# Antibody Fv variants against a DUF504 domain-containing protein from Flavobacteriia

Target sequence: MSEISKVVKTQSVHDSVYDRAELVEKELIPAMKFPVEEVLLTEEERKQRARKIHRATSLGNLEKHKVHIVFEDNNGLKKTSTTIWAQTEKKIVLKGGNSIPVHRIWEVVI

Starting Fv, with heavy chain (HC) and light chain (LC) each numbered sequentially: VH: EVTLKESGPALVKPTQTLTLTCTFSGFNLKLYSDAIGWIRQPPGKALEWLANIRLNGIKGYNPSLKNRLTISKDTSKNQVVLTMTNMDPVDTATYYCARVTAKGKVVWGQGTMVTVSS VL: DIQMTQSPSSLSASVGDRVTITCLASEDISSALAWYQQKPGKAPKLLIYAADYLKSGVPSRFSGSGSGTDYTLTISSLQPEDFATYYCQQSERYPLTFGGGTKVEIK

In silico complex, binder last:
């Protein structure tokens, strides 16, 4: 099985969260409540998320590149389009200073 | 505390579709990221993960069985339903409803034995 | 898929014995490993998660260790209620997979 086939198999385990997420303006995030529970159930998913956040932060700082961030508050799946300015241990900081807890991020689409 | 109870037929004929229902309590599907899913164990054989579904409706399927499985939820009844098409005698197993958490923990229901034979 | 290999497949032991069961993953699973106890006719019951975290309410005679691909479940002093089959399970990636089990029988 090729490496491309392995990636396709892994992605076929879940529905696309991006397509299901409601688009919201990042200015609404401060009013949201985030549960303490981690949304990604496997270590590989969490490792891949970390790599994507790192890459998105670099692109945002160098090129002001916008990404889509798919995340989940206590009301459901949401996505926002913005630049990631920084990452702390527990959260990402968006353009404008709002933040999202990393453990609530499903994916970052660059 | 979460409880999980499986229900469904004990006997299914080959080629028929199996429908299993898991009724859960002590767990608010709306508020948690945990998944409710299904794992089976053929007699004397290894456990096999089948599928799970999240509060937000995101589903995951074992790729080897994906074309035969459908998982859905009814939050108004606190139920998760699995269907498995084209049953075969090799699918004879105990089927468990399970709660899967981010730490990799699985919390199991009591299980229901399903026999597939003519 | 990540293959989980348990050894031994069975063992005989007496009450009071120290029992060790091993689980080998076909690739690094980063301590994303759980141990379950299953008695005949019953559902598996979680003992240990994240390789070495004891679930609340599980007796302290149970312990887990290991990293990378090699993991171990230890029962320091076997009790009558510990005769069961034990399974490991990885959560490094999908599909979630289980070891073949280790049956612990009374000698």
């Amino acid at each position: 099985m090729s490496e491309i086939s392995k990636v396709v198999k892994t992605q076929s385990v879940h529905d696309s969260v991006y397509d299901r997420a409601e688009l919201v303006e990042k200015e609404l995030i401060p009013a949201m409540k985030f549960p303490v529970e981690e949304v990604l159930l496997t270590e590989e998913e969490r490792k891949q998320r970390a790599r994507k956040i790192h890459r998105a932060t670099s692109l945002g700082n160098l090129e002001k590149h916008k990404v889509h961030i798919v995340f989940e508050d206590n009301n459901g799946l949401k996505k926002t389009s913005t630049t990631i300015w920084a990452q702390t241990e527990k959260k990402i900081v968006l353009k404008g200073g709002n933040s999202i807890p990393v453990h609530r991020i499903w994916e970052v689409v660059i | 505390e979460v409880t999980l109870k499986e229900s469904g037929p004990a006997l299914v004929k080959p080629t028929q579709t199996l429908t299993l229902t898991c009724t859960f309590s002590g767990f608010n599907l709306k508020l948690y990221s945990d998944a409710i899913g299904w794992i089976r164990q053929p007699p004397g054989k290894a456990l096999e993960w089948l599928a799970n579904i999240r509060l937000n409706g995101i589903k995951g399927y074992n790729p080897s069985l994906k074309n035969r499985l459908t998982i859905s939820k009814d939050t108004s009844k606190n139920q998760v339903v699995l269907t498995m098409t084209n049953m075969d005698p090799v699918d004879t197993a105990t089927y468990y409803c399970a709660r899967v958490t981010a730490k990799g923990k699985v919390v199991w229901g009591q299980g229901t034995m399903v026999t597939v034979s003519s | 898929d990540i293959q989980m290999t348990q050894s031994p497949s069975s063992l005989s032991a007496s009450v009071g014995d120290r029992v060790t069961i091993t689980c080998l993953a076909s690739e690094d699973i980063s301590s994303a490993l759980a141990w379950y106890q299953q008695k005949p006719g019953k559902a598996p019951k979680l003992l240990i998660y994240a390789a070495d975290y004891l679930k609340s309410g599980v007796p302290s005679r149970f312990s887990g260790s290991g990293s990378g691909t090699d993991y171990t479940l230890t029962i320091s002093s076997l009790q009558p209620e510990d005769f069961a089959t034990y399974y490991c399970q990885q959560s490094e990636r999908y599909p979630l997979t289980f070891g073949g089990g280790t049956k612990v029988e009374i000698k």

All structures and effects on binding here were computed, not measured, and reflect how a structure prediction model judged the interface.

## The heavy-chain loops and target E72

The first mutant combined N to I at HC position 56 with K to F at HC position 105. HC N56 had hydrogen-bonded to target E72 and rested against target L77, while HC K105 had no stable contact. The modelled interaction got much stronger, and this became the current lead. The pose shifted, with HC I56 lying against target L77 and W106 and HC F105 still making no lasting contact. A nonpolar side chain plausibly suited that hydrophobic patch, although neither edit was tested alone.

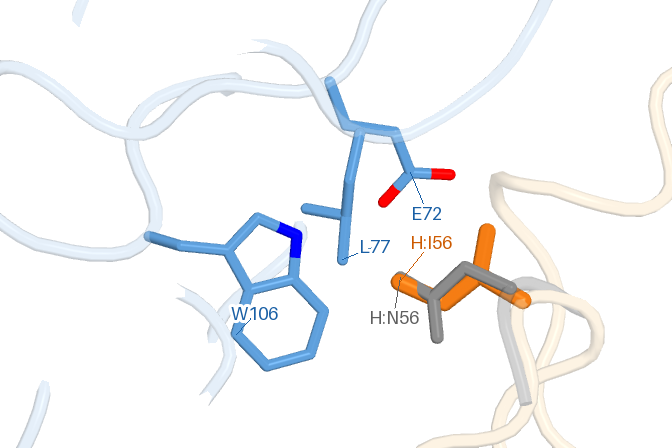
N to I at HC position 56 beside target E72, L77 and W106, with the old side chain gray, the new one orange and target residues blue. In every panel, a dashed line is a polar contact in that particular model; only those that persist from model to model count as bonds in the text.

Next came Y to F at HC position 32 and S to N at LC position 91. The tyrosine had grazed target E72, and the serine had shared a backbone hydrogen bond with target E43. Predicted affinity held about level, so the current lead stayed. HC F32 had no steady partner, and LC N91 kept the backbone bond, suggesting that little of importance had changed.

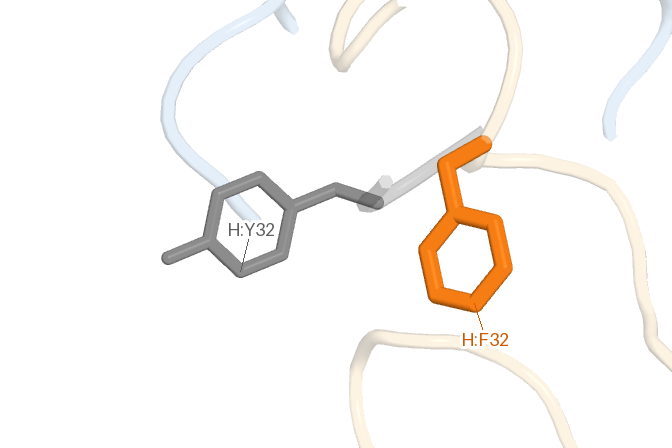
Y to F at HC position 32, with the old binder overlaid on the new pose and no target residue near enough to draw.

## CDR-L3 and the target stretch from L41 to E44

V to N at HC position 100 was paired with L to F at LC position 96. The old residues had only brushed target L41 and T42, respectively. The result was a predicted gain, and both edits entered the current lead. LC F96 now sat against target T42, HC N100 remained marginal, and HC I58 left target V17. The larger ring may have filled space that leucine could not, though the HC edit could also have contributed.

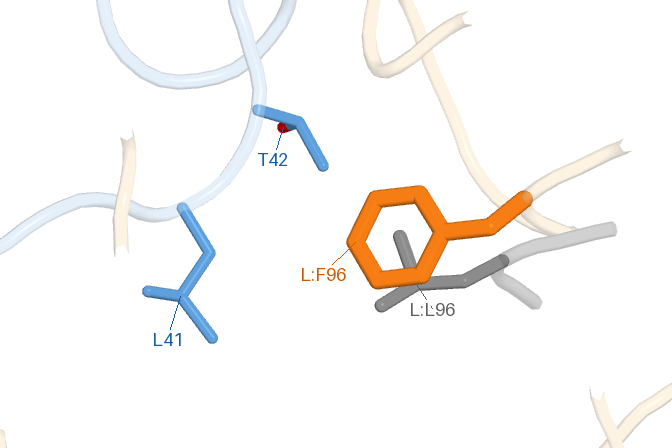
L to F at LC position 96, with target L41 and T42.

Two neighbors changed together: R to Y at LC position 93 and Y to H at LC position 94. LC R93 had leaned on target E44, and LC Y94 on target T42. Predicted affinity fell sharply. Both replacements kept those partners, but LC E92 lost its backbone bond to target E43, and HC S33 moved its side-chain hydrogen bond from target E72 to R104. The pair probably disturbed how the loop's backbone met the target.

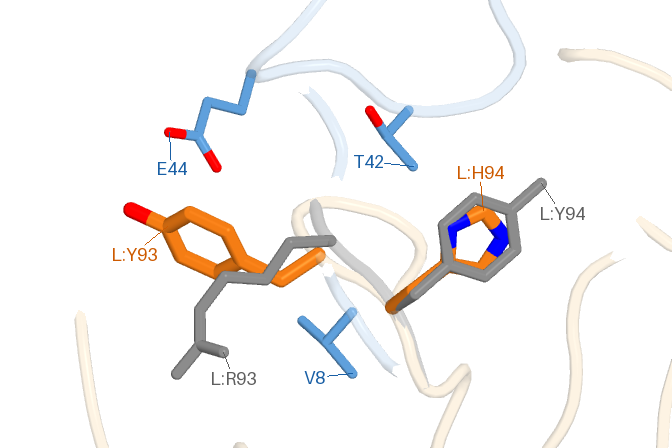
R to Y at LC position 93 and Y to H at LC position 94 near target V8, T42 and E44, with the old binder overlaid on the new pose.

Another mutant carried R to M at HC position 54 and E to H at LC position 92. HC R54 had hydrogen-bonded to the backbone of target V39, lain against L41 and W106, and formed a salt bridge with E45. LC E92 had made backbone bonds with target E43 and E44 and a salt bridge with K47. The pair was computed to be unfavorable. Methionine preserved the packing and histidine the backbone bonds, but the salt bridges and the bond to target V39 vanished. Shape alone apparently could not replace that polar chemistry.

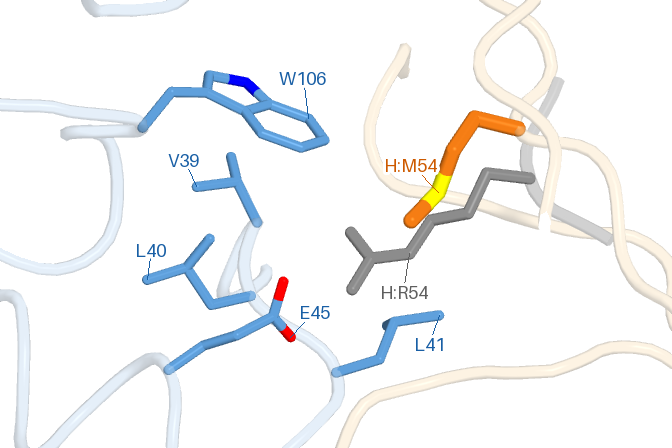
R to M at HC position 54, with target V39, L40, L41, E45 and W106.

A to V at HC position 102 came with S to Q at LC position 91. The alanine had touched target E38, and the serine had bonded to the backbone of target E43. The modelled interaction got weaker. Those contacts survived, HC V102 also reached target L41, and LC Q91 hydrogen-bonded to that leucine's backbone. These added contacts did not explain the loss.

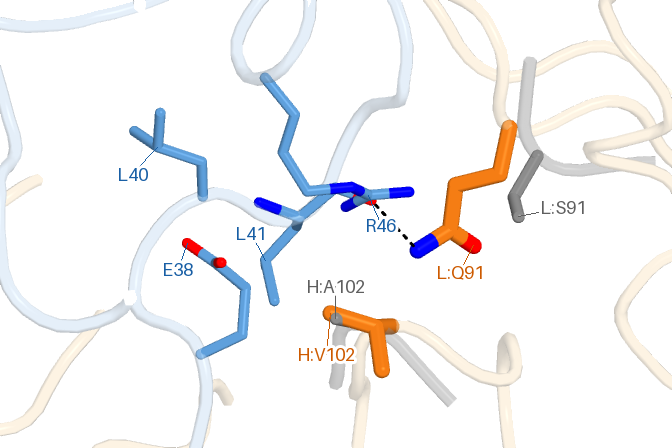
A to V at HC position 102 and S to Q at LC position 91, with target E38, L40, L41 and R46.

## CDR-H1 and its surroundings

L to R at HC position 31 was tried with D to S at LC position 52. HC L31 had nestled against target P35 and N74, whereas LC D52 had no consistent partner. Predicted affinity was essentially unchanged, and neither edit was kept. HC R31 only skimmed target E37, LC S52 stayed unengaged, and HC S33 lost its side-chain bond to target E72. The leucine's packing therefore seemed dispensable.

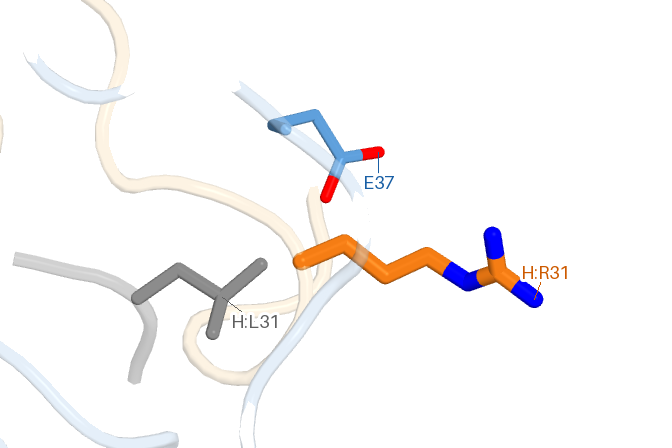
L to R at HC position 31 near target E37, with the old binder overlaid on the new pose.

The next edits were K to G at HC position 30 and I to S at HC position 58. The lysine had made no lasting contact, while the isoleucine had rested on target W106. A predicted loss followed. In a shifted pose, HC G30 lightly met target E72 through N74, and HC S58 just reached target V13. Losing hydrophobic cover on the tryptophan was a plausible cause, as was extra flexibility from glycine.

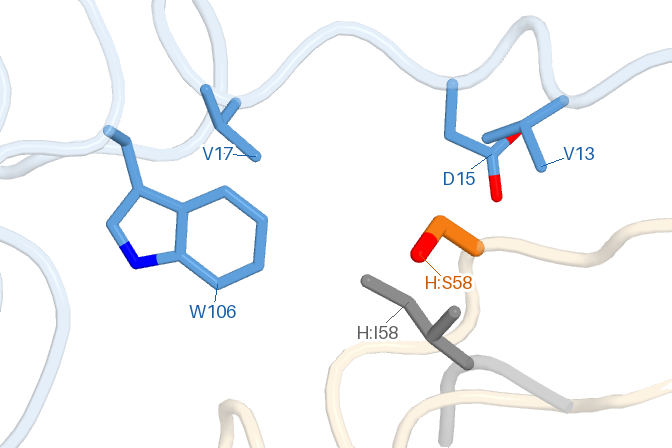
I to S at HC position 58, with target V13, D15, V17 and W106.

S to P at HC position 33 accompanied S to F at LC position 91. HC S33 had touched target V39 and W106 and hydrogen-bonded to E72 through both backbone and side chain; LC S91 had its backbone bond to target E43. Predicted affinity fell. LC F91 retained that bond, but HC P33 disengaged. Proline has neither an amide hydrogen nor a hydroxyl, which likely mattered, though the bulky LC edit may have added a cost.

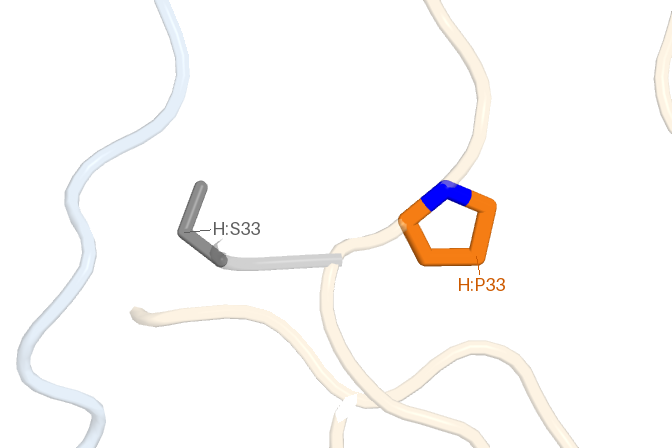
S to P at HC position 33, with the old binder overlaid on the new pose and no target residue within drawing range.

K to Q at HC position 30 and S to V at LC position 91 replaced the unengaged lysine and the serine bonded to target E43. This combination was computed to be unfavorable. HC Q30 grazed target N74 and N75, LC V91 kept the backbone bond, and HC R99 gained a salt bridge to target E37. The contacts offered no clear cause, although a branched side chain may have fitted poorly in the LC loop.

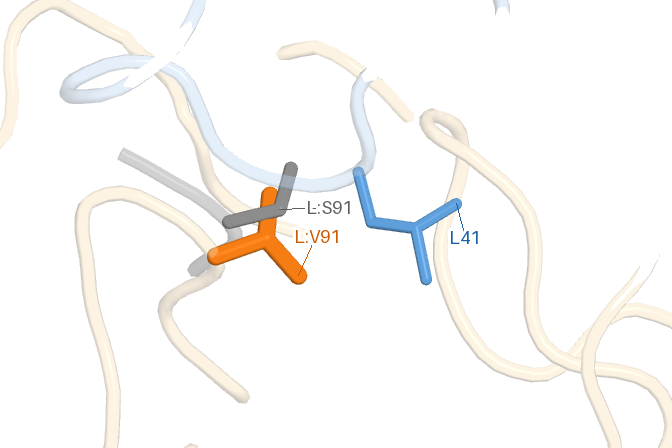
S to V at LC position 91, with target L41.

## HC position 54 and the light-chain loops

R to K at HC position 54 was combined with S to K at LC position 91. The arginine had engaged target V39, L41, E45 and W106, and the serine the backbone of target E43. The modelled interaction weakened. HC K54 held on to target V39 and W106 but lost L41 and the E45 salt bridge, while LC K91 kept its backbone bond. Positive charge alone seemed an incomplete substitute for arginine's broad, flat end group, though the LC edit confounded the comparison.

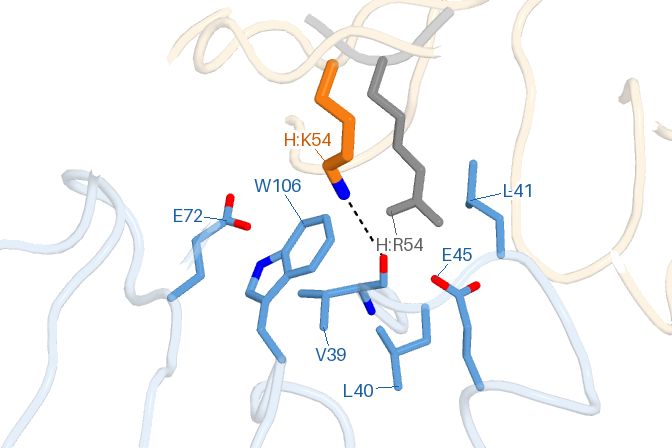
R to K at HC position 54, with target V39, L40, L41, E45, E72 and W106.

R to K at HC position 54 was also paired with E to P at LC position 92. Besides the same arginine, this replaced the glutamate that had bonded to target E43, E44 and K47. The predicted loss was large. The model could not place the binder reliably, so no new contacts could be read. Proline cannot donate a backbone hydrogen bond and may have broken the loop's pairing with the target.

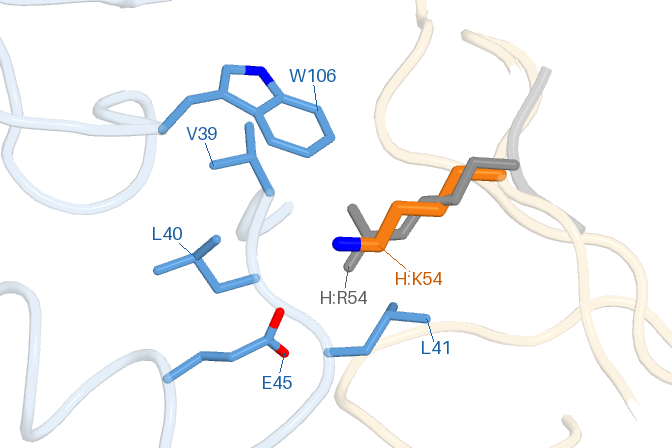
R to K at HC position 54, with target V39, L40, L41, E45 and W106.

R to S at HC position 54 went with S to I at LC position 30. The arginine had spanned target V39, L41, E45 and W106, and LC S30 had hydrogen-bonded to target K47. Predicted affinity dropped steeply. HC S54 made no stable contact, and LC I30 merely lay against target K47. Serine was presumably too short to do arginine's work, and isoleucine had no polar group to offer the lysine.

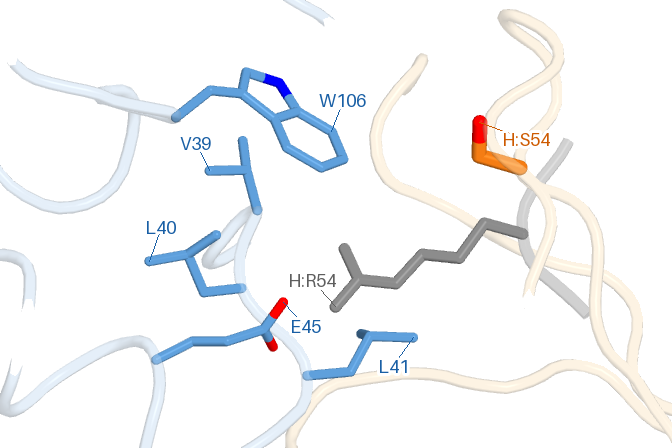
R to S at HC position 54, with target V39, L40, L41, E45 and W106.

## CDR-H1, CDR-H2 and CDR-L3 across the site

Within CDR-H1, Y to G at HC position 32 joined D to Q at HC position 34. HC Y32 had bonded through its backbone to target E72 and touched L77, while HC D34 had no steady partner. Predicted affinity rose, making this the current lead. HC G32 kept the backbone bond, and HC Q34 remained unengaged. Elsewhere, HC K30 met target N75, HC L31 met target E72, and HC R99 formed a salt bridge with target E37. Removing the ring may have let the loop settle, or removing a negative charge may have suited this acidic surface.

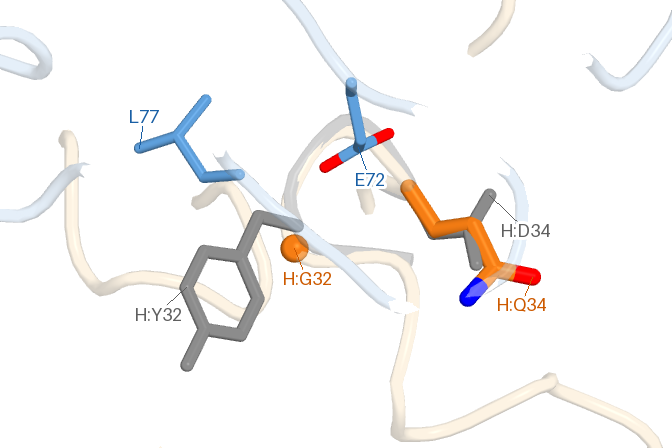
Y to G at HC position 32 and D to Q at HC position 34, with target E72 and L77.

I to V at HC position 56 was then tested with Y to I at LC position 94. HC I56 had made a backbone hydrogen bond to target R20 and touched W106; LC Y94 had covered target T42. The pair was computed to be roughly neutral and was not carried forward. HC V56 kept the bond and lay against target R20 and L77, while LC I94 only brushed target T42. Both positions appeared to tolerate another hydrophobic residue.

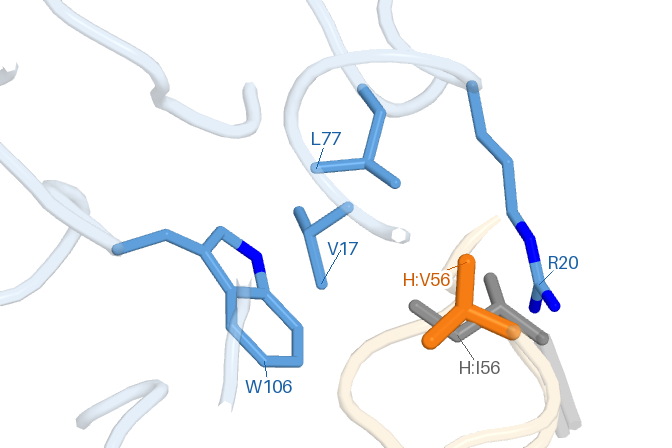
I to V at HC position 56, with target V17, R20, L77 and W106.

R to N at HC position 54 and R to L at LC position 93 removed an arginine from each chain. In the current lead, the former had contacted target V39, L41 and W106, and the latter target E44. The modelled interaction became far weaker. HC N54 scarcely reached target W106, and LC L93 touched target K6 and E44. LC E92 lost its backbone bond to target E43 and sat near the like-charged E44. Lost HC contacts and charge repulsion could both have contributed.

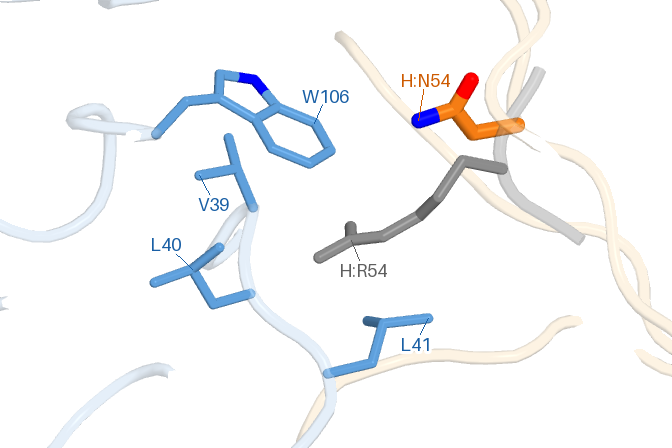
R to N at HC position 54, with target V39, L40, L41 and W106.

G to Y at HC position 32 brought back the tyrosine, alongside S to Y at LC position 91. The old residues had made backbone bonds to target E72 and E43, respectively. This gave a predicted loss. Those bonds persisted and HC Y32 regained target L77, but HC K30 lost its hydrogen bond to target N75 and HC I56 left target W106. The HC ring may have displaced its neighbors, though its effect could not be separated from the LC edit.

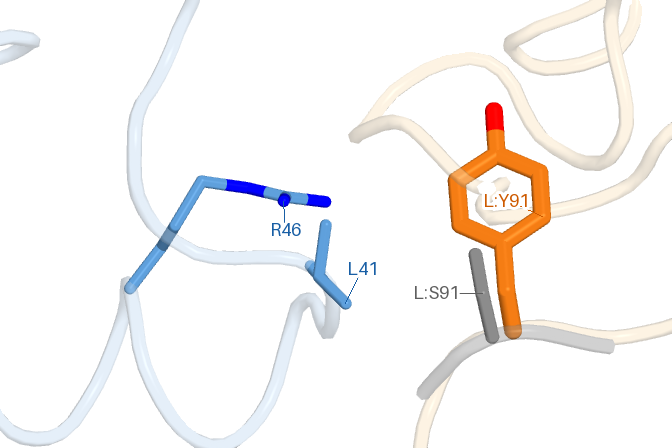
S to Y at LC position 91, with target L41 and R46.

## The whole interface

The best design overall carried HC G32, Q34, I56, N100 and F105, plus LC F96. It showed a large predicted gain over the start, with a confidently modelled interface.

Its sequence: VH: EVTLKESGPALVKPTQTLTLTCTFSGFNLKLGSQAIGWIRQPPGKALEWLANIRLIGIKGYNPSLKNRLTISKDTSKNQVVLTMTNMDPVDTATYYCARNTAKGFVVWGQGTMVTVSS VL: DIQMTQSPSSLSASVGDRVTITCLASEDISSALAWYQQKPGKAPKLLIYAADYLKSGVPSRFSGSGSGTDYTLTISSLQPEDFATYYCQQSERYPFTFGGGTKVEIK

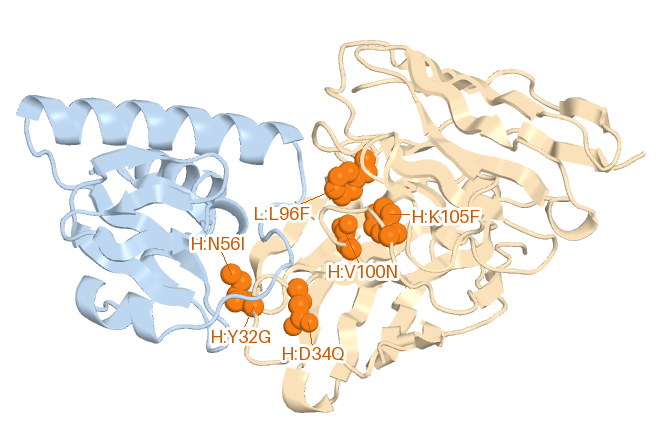
The whole final complex, with the target pale blue, the binder pale orange and side chains that differ from the start as orange spheres.

On the heavy chain, the predictions favored arginine at HC position 54, bonding to the backbone of target V39 and lying against L41 and W106. They also favored aliphatic residues at HC positions 56 and 58, near target L77 and W106. In CDR-H1, HC G32 and S33 supplied hydrogen bonds to target E72, accompanied by uncharged HC Q34, while HC R99 in CDR-H3 paired with target E37.

On the light chain, the favored arrangement joined the backbone of LC S91 and E92 to target E43 and E44. The LC E92 carboxylate and LC S30 hydroxyl met target K47, LC R93 lay along target E44, and aromatic LC Y94 and F96 packed against target T42, with isoleucine tolerated at LC position 94.

The predictions argued against replacing HC R54, LC E92 or LC R93, and against proline where the backbone made hydrogen bonds. At LC position 91, asparagine was the only replacement that appeared without a predicted loss, pointing to a small polar residue. Because every mutant carried paired edits, these preferences remained inferences, best supported where the pattern recurred with different partners.